# Mutating a minibinder against a phage capsid protein

The target is a phage major capsid protein from Bacteroidales.

Target sequence: MPLAVAMLINKILFSTTKVTGATTLTGPYVGVAAKDVFSFSAEPTFKEFNSMKADVLATGVDGEHLCWIMTKAQKAIAEATPKDAGSGIMVCENDRIAGLPVFTTHYIGEGNIGLGDWRYQPMGLFGDISFVIDPYSQARKDAVDFVLNVNYGTTTLRKEAFKLGKVAAAGAGA

Starting minibinder: GFPFNYGGNRLMMPVPPFVDEKNAKRAKKRFEKKMKDPEFKKLFEEFAKKANSQEGFVKAAEAYKPFFENL

Folding the sequences together gives this model.
């Protein structure tokens, strides 16, 4: 049960697609207009990370609490991407990029890089958390589905504190 | 995240602790230290009383934005 709740919370907060029926109860990366999405090259550069960081700082957001969200694969690319032509230093060093910590989750999706100050995305869980076993939805497959009922609230208190970036497909601009 | 029970509800702080157990531990210890400050504690308790349902949560979170800025 605790694992299923944690998975749901992570999915709600980090996904770029809506997870539940309530349109106002999503994380900051759902419904971002294409014009507001930062464009990374297929192998994101240190300059591109700094440009995305600068876009958020330009709104007046305090950079001290900003962090990166990406997949483990995307972080591994940054760990193997040279920062510049000669230093041997990588874009991601010591789990940081451009002075900001990197956290990984598969829930943001491949090819997405998030930047945000998560103090501005509070969440509450209300009432009892319940499972409903639905033996009929999967009866043909010899599997048991769990229906997780969680009464929750979340909101983005400061939308400019979050920015979504997308990585170009390999071979498109690499 | 760290759960914090108030009136049978769980308040989850969604800072990257949901992504990293080590960071969740740090966030919990930091919160416990901040609760020793009477002004921070008062602000938390006022928020938590108003954030006691799904319907009230969004409005309470917006009204108590300074609490979240001090986490």
């Amino acid at each position: 049960m605790p694992l299923a709740v944690a998975m749901l919370i992570n999915k709600i907060l980090f996904s770029t697609t809506k997870v539940t029926g309530a349109t106002t109860l999503t994380g900051p990366y759902v419904g971002v207009a294409a014009k507001d999405v930062f464009s990374f090259s297929a192998e994101p550069t240190f300059k591109e990370f700094n440009s995305m960081k600068a876009d958020v700082l330009a709104t007046g957001v305090d950079g001290e609490h900003l962090c990166w969200i990406m997949t483990k694969a995307q972080k591994a690319i940054a760990e193997a991407t040279p920062k510049d032509a000669g230093s041997g230093i990588m874009v991601c060093e010591n789990d940081r990029i451009a002075g900001l910590p990197v956290f990984t989750t598969h829930y943001i999706g491949e090819g997405n890089i998030g930047l945000g100050d998560w103090r501005y995305q509070p969440m509450g869980l209300f009432g009892d958390i319940s499972f409903v076993i639905d033996p009929y939805s999967q009866a043909r497959k010899d599997a048991v589905d769990f229906v997780l009922n969680v009464n929750y609230g979340t909101t983005t208190l400061r939308k400019e504190a979050f920015k979504l970036g997308k990585v170009a497909a390999a071979g498109a601009g690499a | 995240g760290f759960p914090f029970n108030y009136g049978g509800n769980r308040l989850m702080m969604p800072v990257p602790p949901f992504v990293d157990e080590k960071n969740a531990k740090r966030a919990k210890k930091r919160f416990e230290k901040k609760m020793k400050d009477p002004e921070f504690k008062k602000l938390f308790e006022e928020f938590a009383k108003k954030a006691n349902s799904q319907e009230g949560f969004v409005k309470a979170a917006e009204a108590y934005k300074p609490f979240f800025e001090n986490l």

All structures and binding outcomes here are computational estimates, and none has been measured.

## 1. Positions 11, 12 and 51

The first variant changes the binder's leucine 11 to isoleucine, methionine 12 to alanine and alanine 51 to leucine. Computed binding drops sharply, with no reliable model of the complex. Met12, on a binder strand, packs against target Ile9 and Leu125, while the other two barely reach the target. Alanine's lone methyl group probably cannot replace that packing, though no mutation is tested alone.

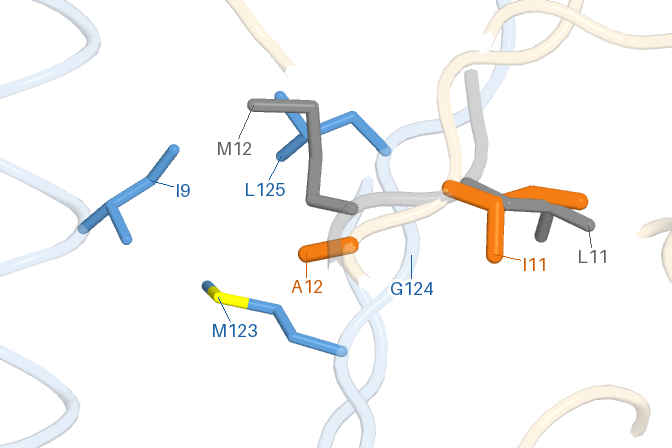
Methionine 12 to alanine and leucine 11 to isoleucine near target Ile9, Met123 and Leu125, with old side chains gray, new ones orange and the target blue. Only one of the repeated predictions is pictured each time, with dashes for its possible hydrogen bonds; a bond that most other predictions lack is treated as absent in the text.

## 2. Positions 10 and 18

Mutating arginine 10 to lysine and phenylalanine 18 to leucine is predicted to be advantageous, and this variant becomes the current lead. Lys10 keeps the strand's backbone hydrogen bonding with target Leu125 and now packs against it too, which suits lysine's long hydrocarbon stem. In the binder's loop, Leu18 touches target Ile9 and Leu13 just as phenylalanine did.

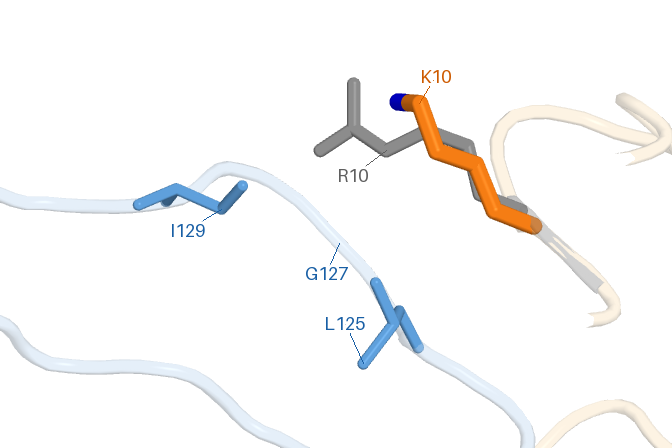
Arginine 10 to lysine beside target Leu125, Gly127 and Ile129.

## 3. Positions 12, 18 and 69

With methionine 12 to leucine, leucine 18 to phenylalanine and glutamate 69 to aspartate, the design ranks lower. Leu12 loses methionine's packing on target Met1 and Ile9 and its backbone bonding with Met123. Phe18 trades target Ile9 and Leu13 for Phe14, while Asp69 preserves glutamate's contacts. The loosened strand is a plausible cause.

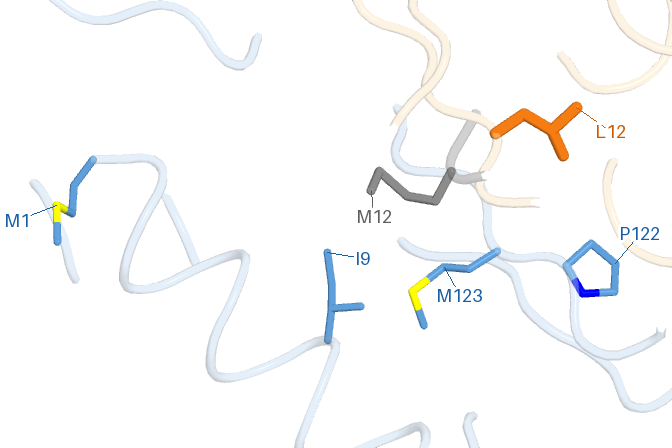
Methionine 12 to leucine near target Met1, Ile9, Pro122 and Met123.

## 4. Positions 57 and 71

Changing phenylalanine 57 to asparagine and leucine 71 to alanine gives a far weaker expected binder that cannot be placed confidently. Phe57 projects from a binder helix onto target Pro122, Met123, Gly124, Phe126 and Gly153. Glycines leave room for a flat ring to lie close, and a small polar amide is a poor substitute. Leu71 only grazes target Arg119, making it the less likely cause.

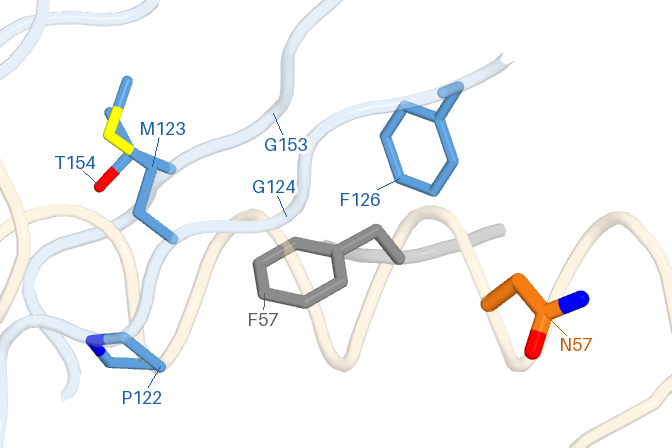
Phenylalanine 57 to asparagine, overlaid on the earlier pose, near target Pro122, Gly124 and Phe126.

## 5. Positions 54 and 68

Glutamine 54 to tryptophan with phenylalanine 68 to asparagine is predicted to be very damaging, and no dependable pose emerges. In the current lead, Gln54 hydrogen-bonds to the backbone of target Tyr152, and Phe68 rests on target Pro122 and Leu157. Tryptophan may be too bulky for the first role, and asparagine too polar for the second.

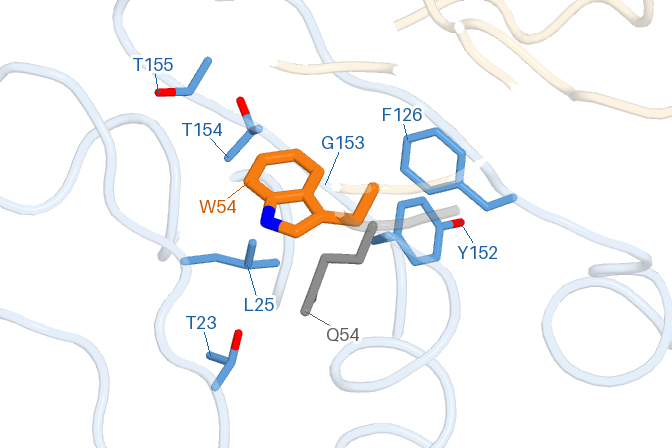
Glutamine 54 to tryptophan near target Leu25, Phe126 and Tyr152.

## 6. Positions 12, 23, 65 and 69

This variant combines methionine 12 to leucine, asparagine 23 to aspartate, lysine 65 to leucine and glutamate 69 to aspartate. Computed binding goes up, making it the current lead.

Leu65 extends lysine's packing on target Tyr120 to Leu157 and Arg158, a good fit for a hydrophobic side chain. Asp69 gains a salt bridge with target Arg158, while Asp23 stays peripheral. This time Leu12 keeps its backbone bonding with target Met123 and packs on Met1, Met123 and Leu125. The mutations at 12 and 69 also appear in variant 3, so their company evidently matters.

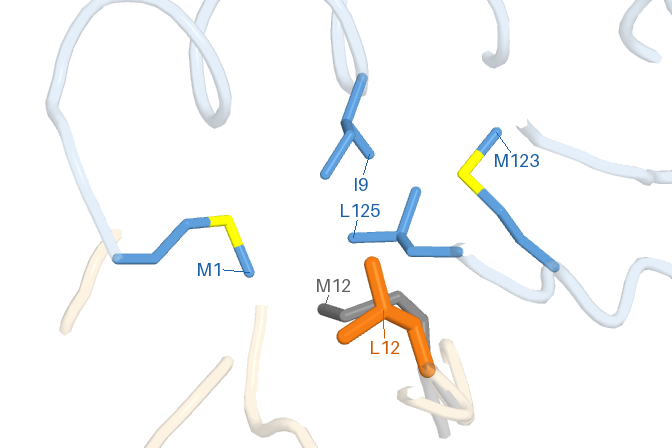
Methionine 12 to leucine among target Met1, Ile9, Met123 and Leu125.

## 7. Positions 23, 57 and 65

The design ranks far lower with aspartate 23 to arginine, phenylalanine 57 to glutamine and leucine 65 to isoleucine, and its placement becomes uncertain. Again a polar amide replaces the ring lying across target Gly124 and Gly153. That is the likeliest problem, though isoleucine's branching could also disturb the binder helix facing target Tyr120.

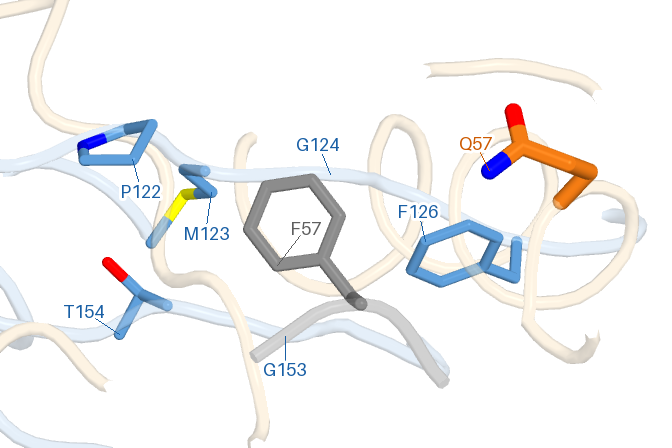
Phenylalanine 57 to glutamine, laid onto the earlier pose, near target Gly124, Phe126 and Gly153.

## 8. Positions 52, 61 and 69

Next come asparagine 52 to serine, alanine 61 to serine and aspartate 69 to glutamate, which together are predicted to bind worse. Glu69 retains the hydrogen bonds to target Arg119 and Tyr120 but loses the Arg158 salt bridge despite having the same charge. Polar Ser61 only brushes target Leu157, where alanine packed. Either loss could matter, while position 52 stays marginal.

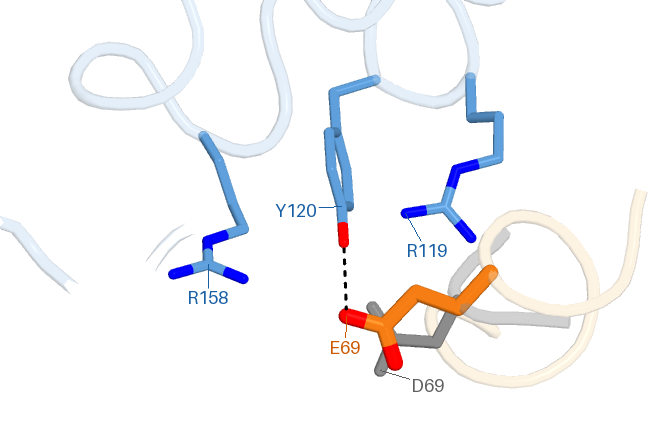
Aspartate 69 to glutamate beside target Arg119, Tyr120 and Arg158.

## 9. Positions 9, 52 and 71

Computed binding falls steeply with asparagine 9 to isoleucine, asparagine 52 to isoleucine and leucine 71 to aspartate. Asn9 packs on target Phe126, Asn52 skims it, and Leu71 leans on target Arg119. Isoleucine beside a ring and aspartate beside an arginine both sound reasonable, but there is no trustworthy pose, and the old contacts do not explain the result.

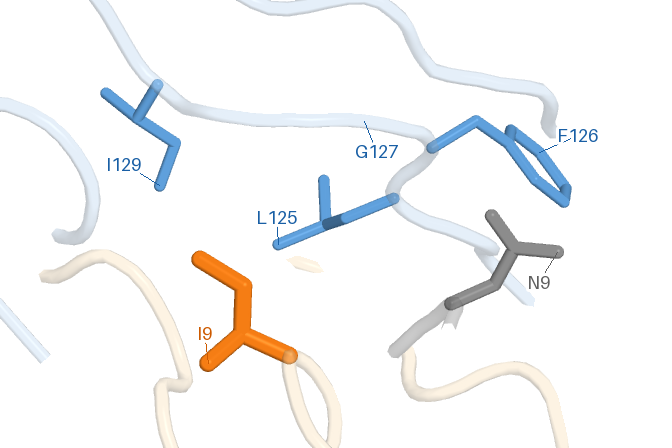
Asparagine 9 to isoleucine, superimposed on the earlier pose, near target Leu125, Phe126 and Gly127.

## 10. Positions 12, 26 and 68

A variant carrying leucine 12 to tyrosine, arginine 26 to serine and phenylalanine 68 to alanine is expected to be a much weaker binder, with no clear docking position. Alanine removes the ring covering target Tyr120, Pro122 and Leu157, while tyrosine puts a hydroxyl near the nonpolar target Met1, Met123 and Leu125. Both could hurt. Arg26 has little contact to lose.

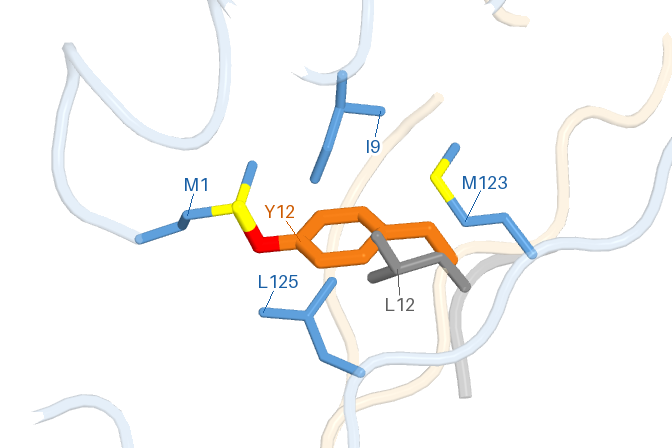
Leucine 12 to tyrosine near target Met1, Met123 and Leu125.

## 11. Positions 15 and 54

Valine 15 to tyrosine plus glutamine 54 to arginine ranks lower. Tyr15 keeps valine's contact with target Arg119 and adds His65. The longer Arg54 hydrogen-bonds to the backbone of target Asn149 instead of Tyr152 and stops packing on Phe126 and Asn151. Glutamine's shorter reach may suit this site better.

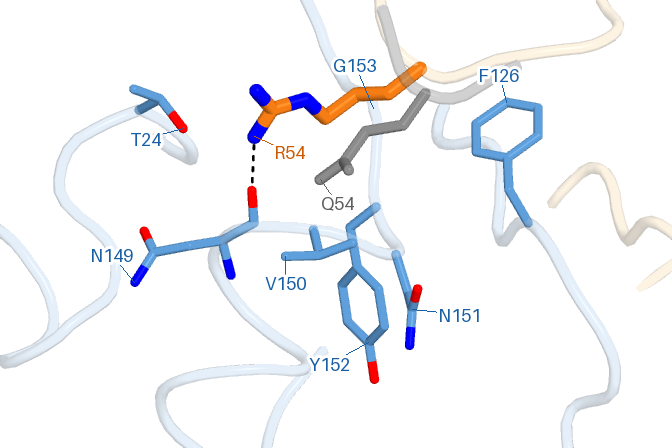
Glutamine 54 to arginine near target Phe126, Asn149, Asn151 and Tyr152.

## 12. Positions 16, 51 and 71

Mutating proline 16 to asparagine, alanine 51 to isoleucine and leucine 71 to asparagine is predicted to be highly damaging and leaves the pose unresolved. Pro16 packs on target Phe103 and Leu71 on target Arg119, whereas Ala51 hardly touches. Both asparagines remove nonpolar surface, and losing proline may also loosen the binder's loop.

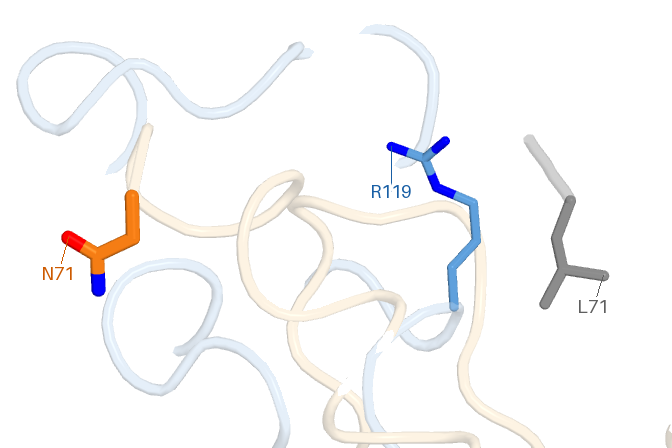
Leucine 71 to asparagine, placed on the earlier pose, beside target Arg119.

## 13. Positions 11, 14, 54 and 68

Here the mutations are leucine 11 to tyrosine, proline 14 to methionine, glutamine 54 to methionine and phenylalanine 68 to asparagine. Computed binding goes far down, and no credible complex forms. Leu11 and Pro14 touch the target only lightly. Methionine lacks glutamine's amide for hydrogen bonding near target Tyr152, and the ring at binder position 68 is gone again, so those two are the more likely causes.

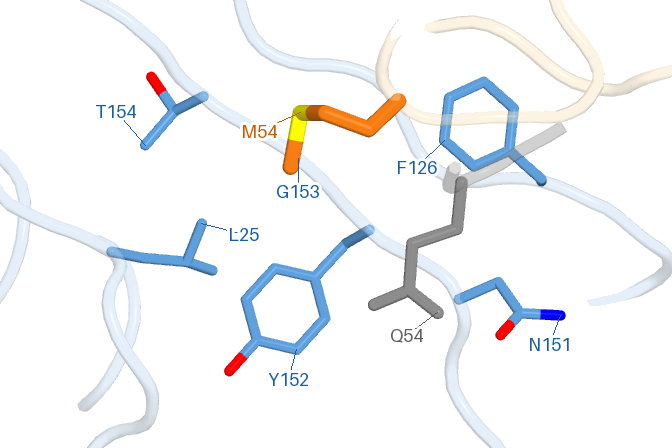
Glutamine 54 to methionine near target Phe126, Asn151 and Tyr152.

## 14. Positions 9 and 57

With asparagine 9 to tyrosine and phenylalanine 57 to lysine, the binder is predicted to bind much worse and has no settled orientation. Both original residues pack on target Phe126. Lysine brings a charge to the largely nonpolar patch that Phe57 covers, consistent with the earlier polar replacements, although Tyr9 may contribute.

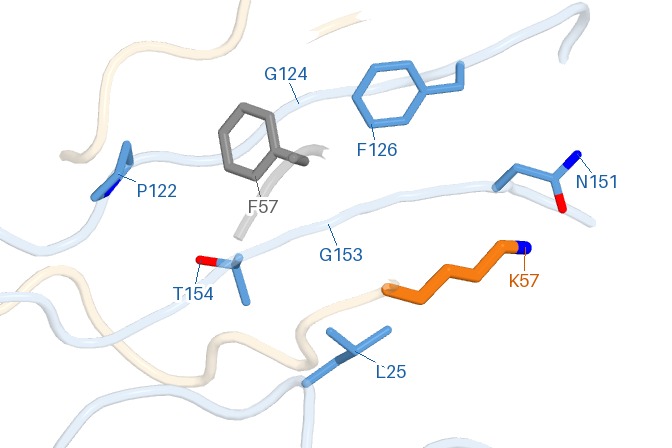
Phenylalanine 57 to lysine, overlaid on the earlier pose, near target Pro122, Gly124 and Phe126.

## 15. Positions 12 and 18

Leucine 12 to tryptophan and leucine 18 to tyrosine make a weaker expected binder. Trp12 keeps the backbone bonding and its packing on target Met1 and Met123 but loses Leu125. Leu18 was only skimming target Asn10 and Phe14, and Tyr18 makes no lasting contact. Larger side chains buy no extra packing here.

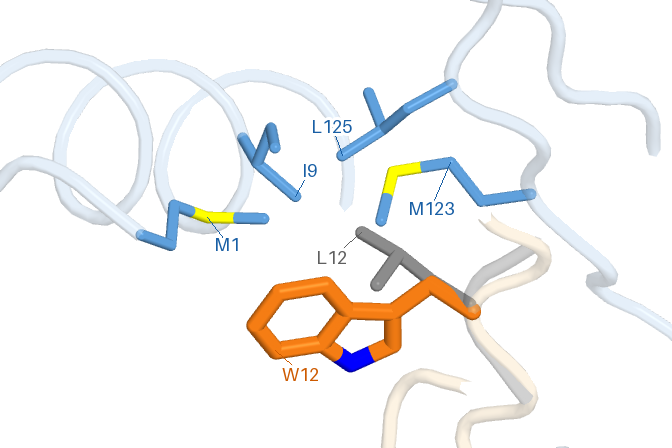
Leucine 12 to tryptophan near target Met1, Met123 and Leu125.

## 16. Positions 3, 15 and 18

The combination of proline 3 to leucine, valine 15 to proline and leucine 18 to phenylalanine ranks far higher and becomes the current lead. Leu3, on the binder's first strand, packs on target Met1, Ile9 and Leu125, where proline made no steady contact. Phe18 settles onto target Ile9, Leu13 and Phe14.

Pro15 gives up valine's contact with target Arg119 but may stiffen the loop, as neighboring Pro16 gains target Cys67 and Ile69. Broader hydrophobic coverage probably explains the gain. Phe18 also appears in the lower-ranked variant 3, so it cannot take the credit alone.

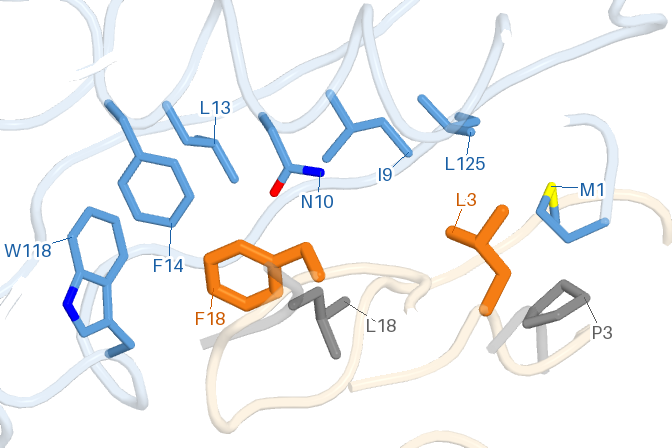
Leucine 18 to phenylalanine and proline 3 to leucine near target Met1, Ile9, Leu13, Phe14 and Leu125.

## 17. Positions 10 and 17

Changing lysine 10 to asparagine and proline 17 to glutamine sends computed binding steeply down. Asn10 loses the backbone bonding with target Leu125 and the packing on Ile129, and Gln17 leaves target Phe103. The binder shifts, and Leu3 loses its hydrophobic contacts, suggesting that the strand and loop help hold it in place.

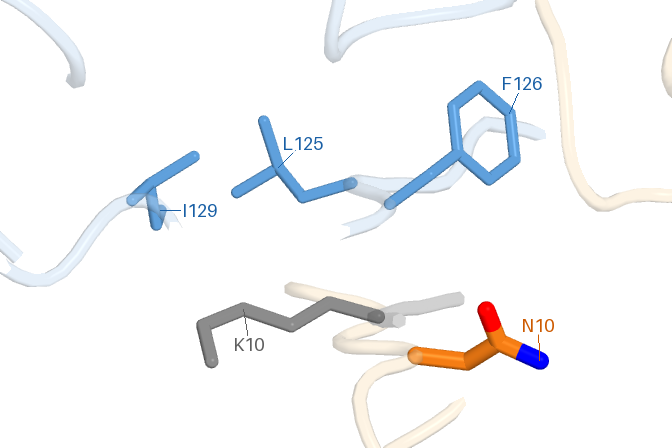
Lysine 10 to asparagine beside target Leu125, Phe126 and Ile129.

## 18. Positions 16, 19, 53 and 70

Proline 16 to glutamine, valine 19 to asparagine, serine 53 to glutamate and asparagine 70 to aspartate together rank far lower. Gln16 abandons proline's hydrophobic site among target Phe14, Cys67, Ile69, Phe103 and Trp118. In a shifted pose, Asn19 leaves target Ala6 to hydrogen-bond with the backbone of Val102 and Thr104, and Leu3 again disengages. Positions 53 and 70 contribute little contact before or after. The new hydrogen bonds apparently cannot offset the lost packing.

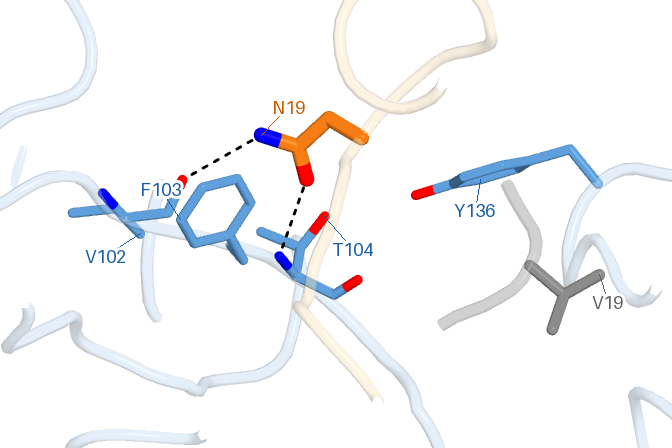
Valine 19 to asparagine, with the old binder laid onto the new pose, near target Val102, Phe103 and Thr104.

## What the predictions favor

The best design is variant 16, which ranks far above the start and has a confidently modelled interface. It carries Leu3, Lys10, Leu12, Pro15, Asp23, Leu65 and Asp69, with Phe18 restored.

Final minibinder: GFLFNYGGNKLLMPPPPFVDEKDAKRAKKRFEKKMKDPEFKKLFEEFAKKANSQEGFVKAAEAYLPFFDNL

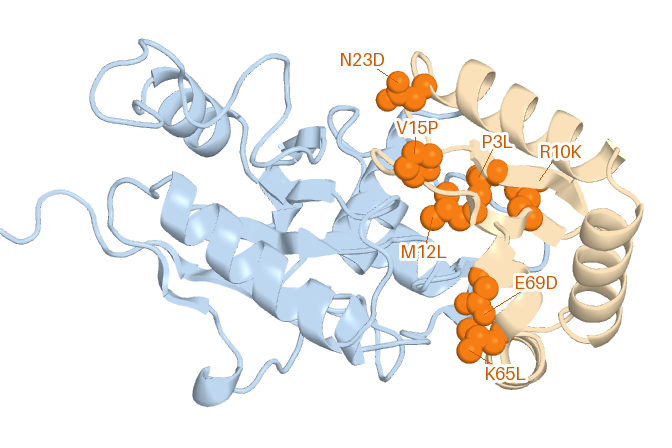
The final complex, with the target pale blue, the binder pale orange and side chains that differ from the start as orange spheres.

Since mutations always come in groups, preferences at single positions are inferences. The predictions favor a binder strand whose Lys10 and Leu12 pair with the backbone of target Leu125 and Met123, alongside hydrophobic Leu3 and Phe18 around target Ile9. They also favor a proline-rich loop, with Pro16 seated against target Phe103 and Trp118.

On the binder's helices, they favor an aromatic ring at 57 over target Gly124 and Gly153, and nonpolar Ala61, Leu65 and Phe68 around target Leu157. Polar residues fit where they have specific partners: Gln54 with the backbone of target Tyr152, and Asp69 with target Arg119, Tyr120 and Arg158.

The changes to avoid, by these predictions, are polar replacements at binder positions 16, 17 or 57, loss of the ring at 68, alanine or bulky aromatics at 12, and mutations that disrupt the strand's backbone pairing.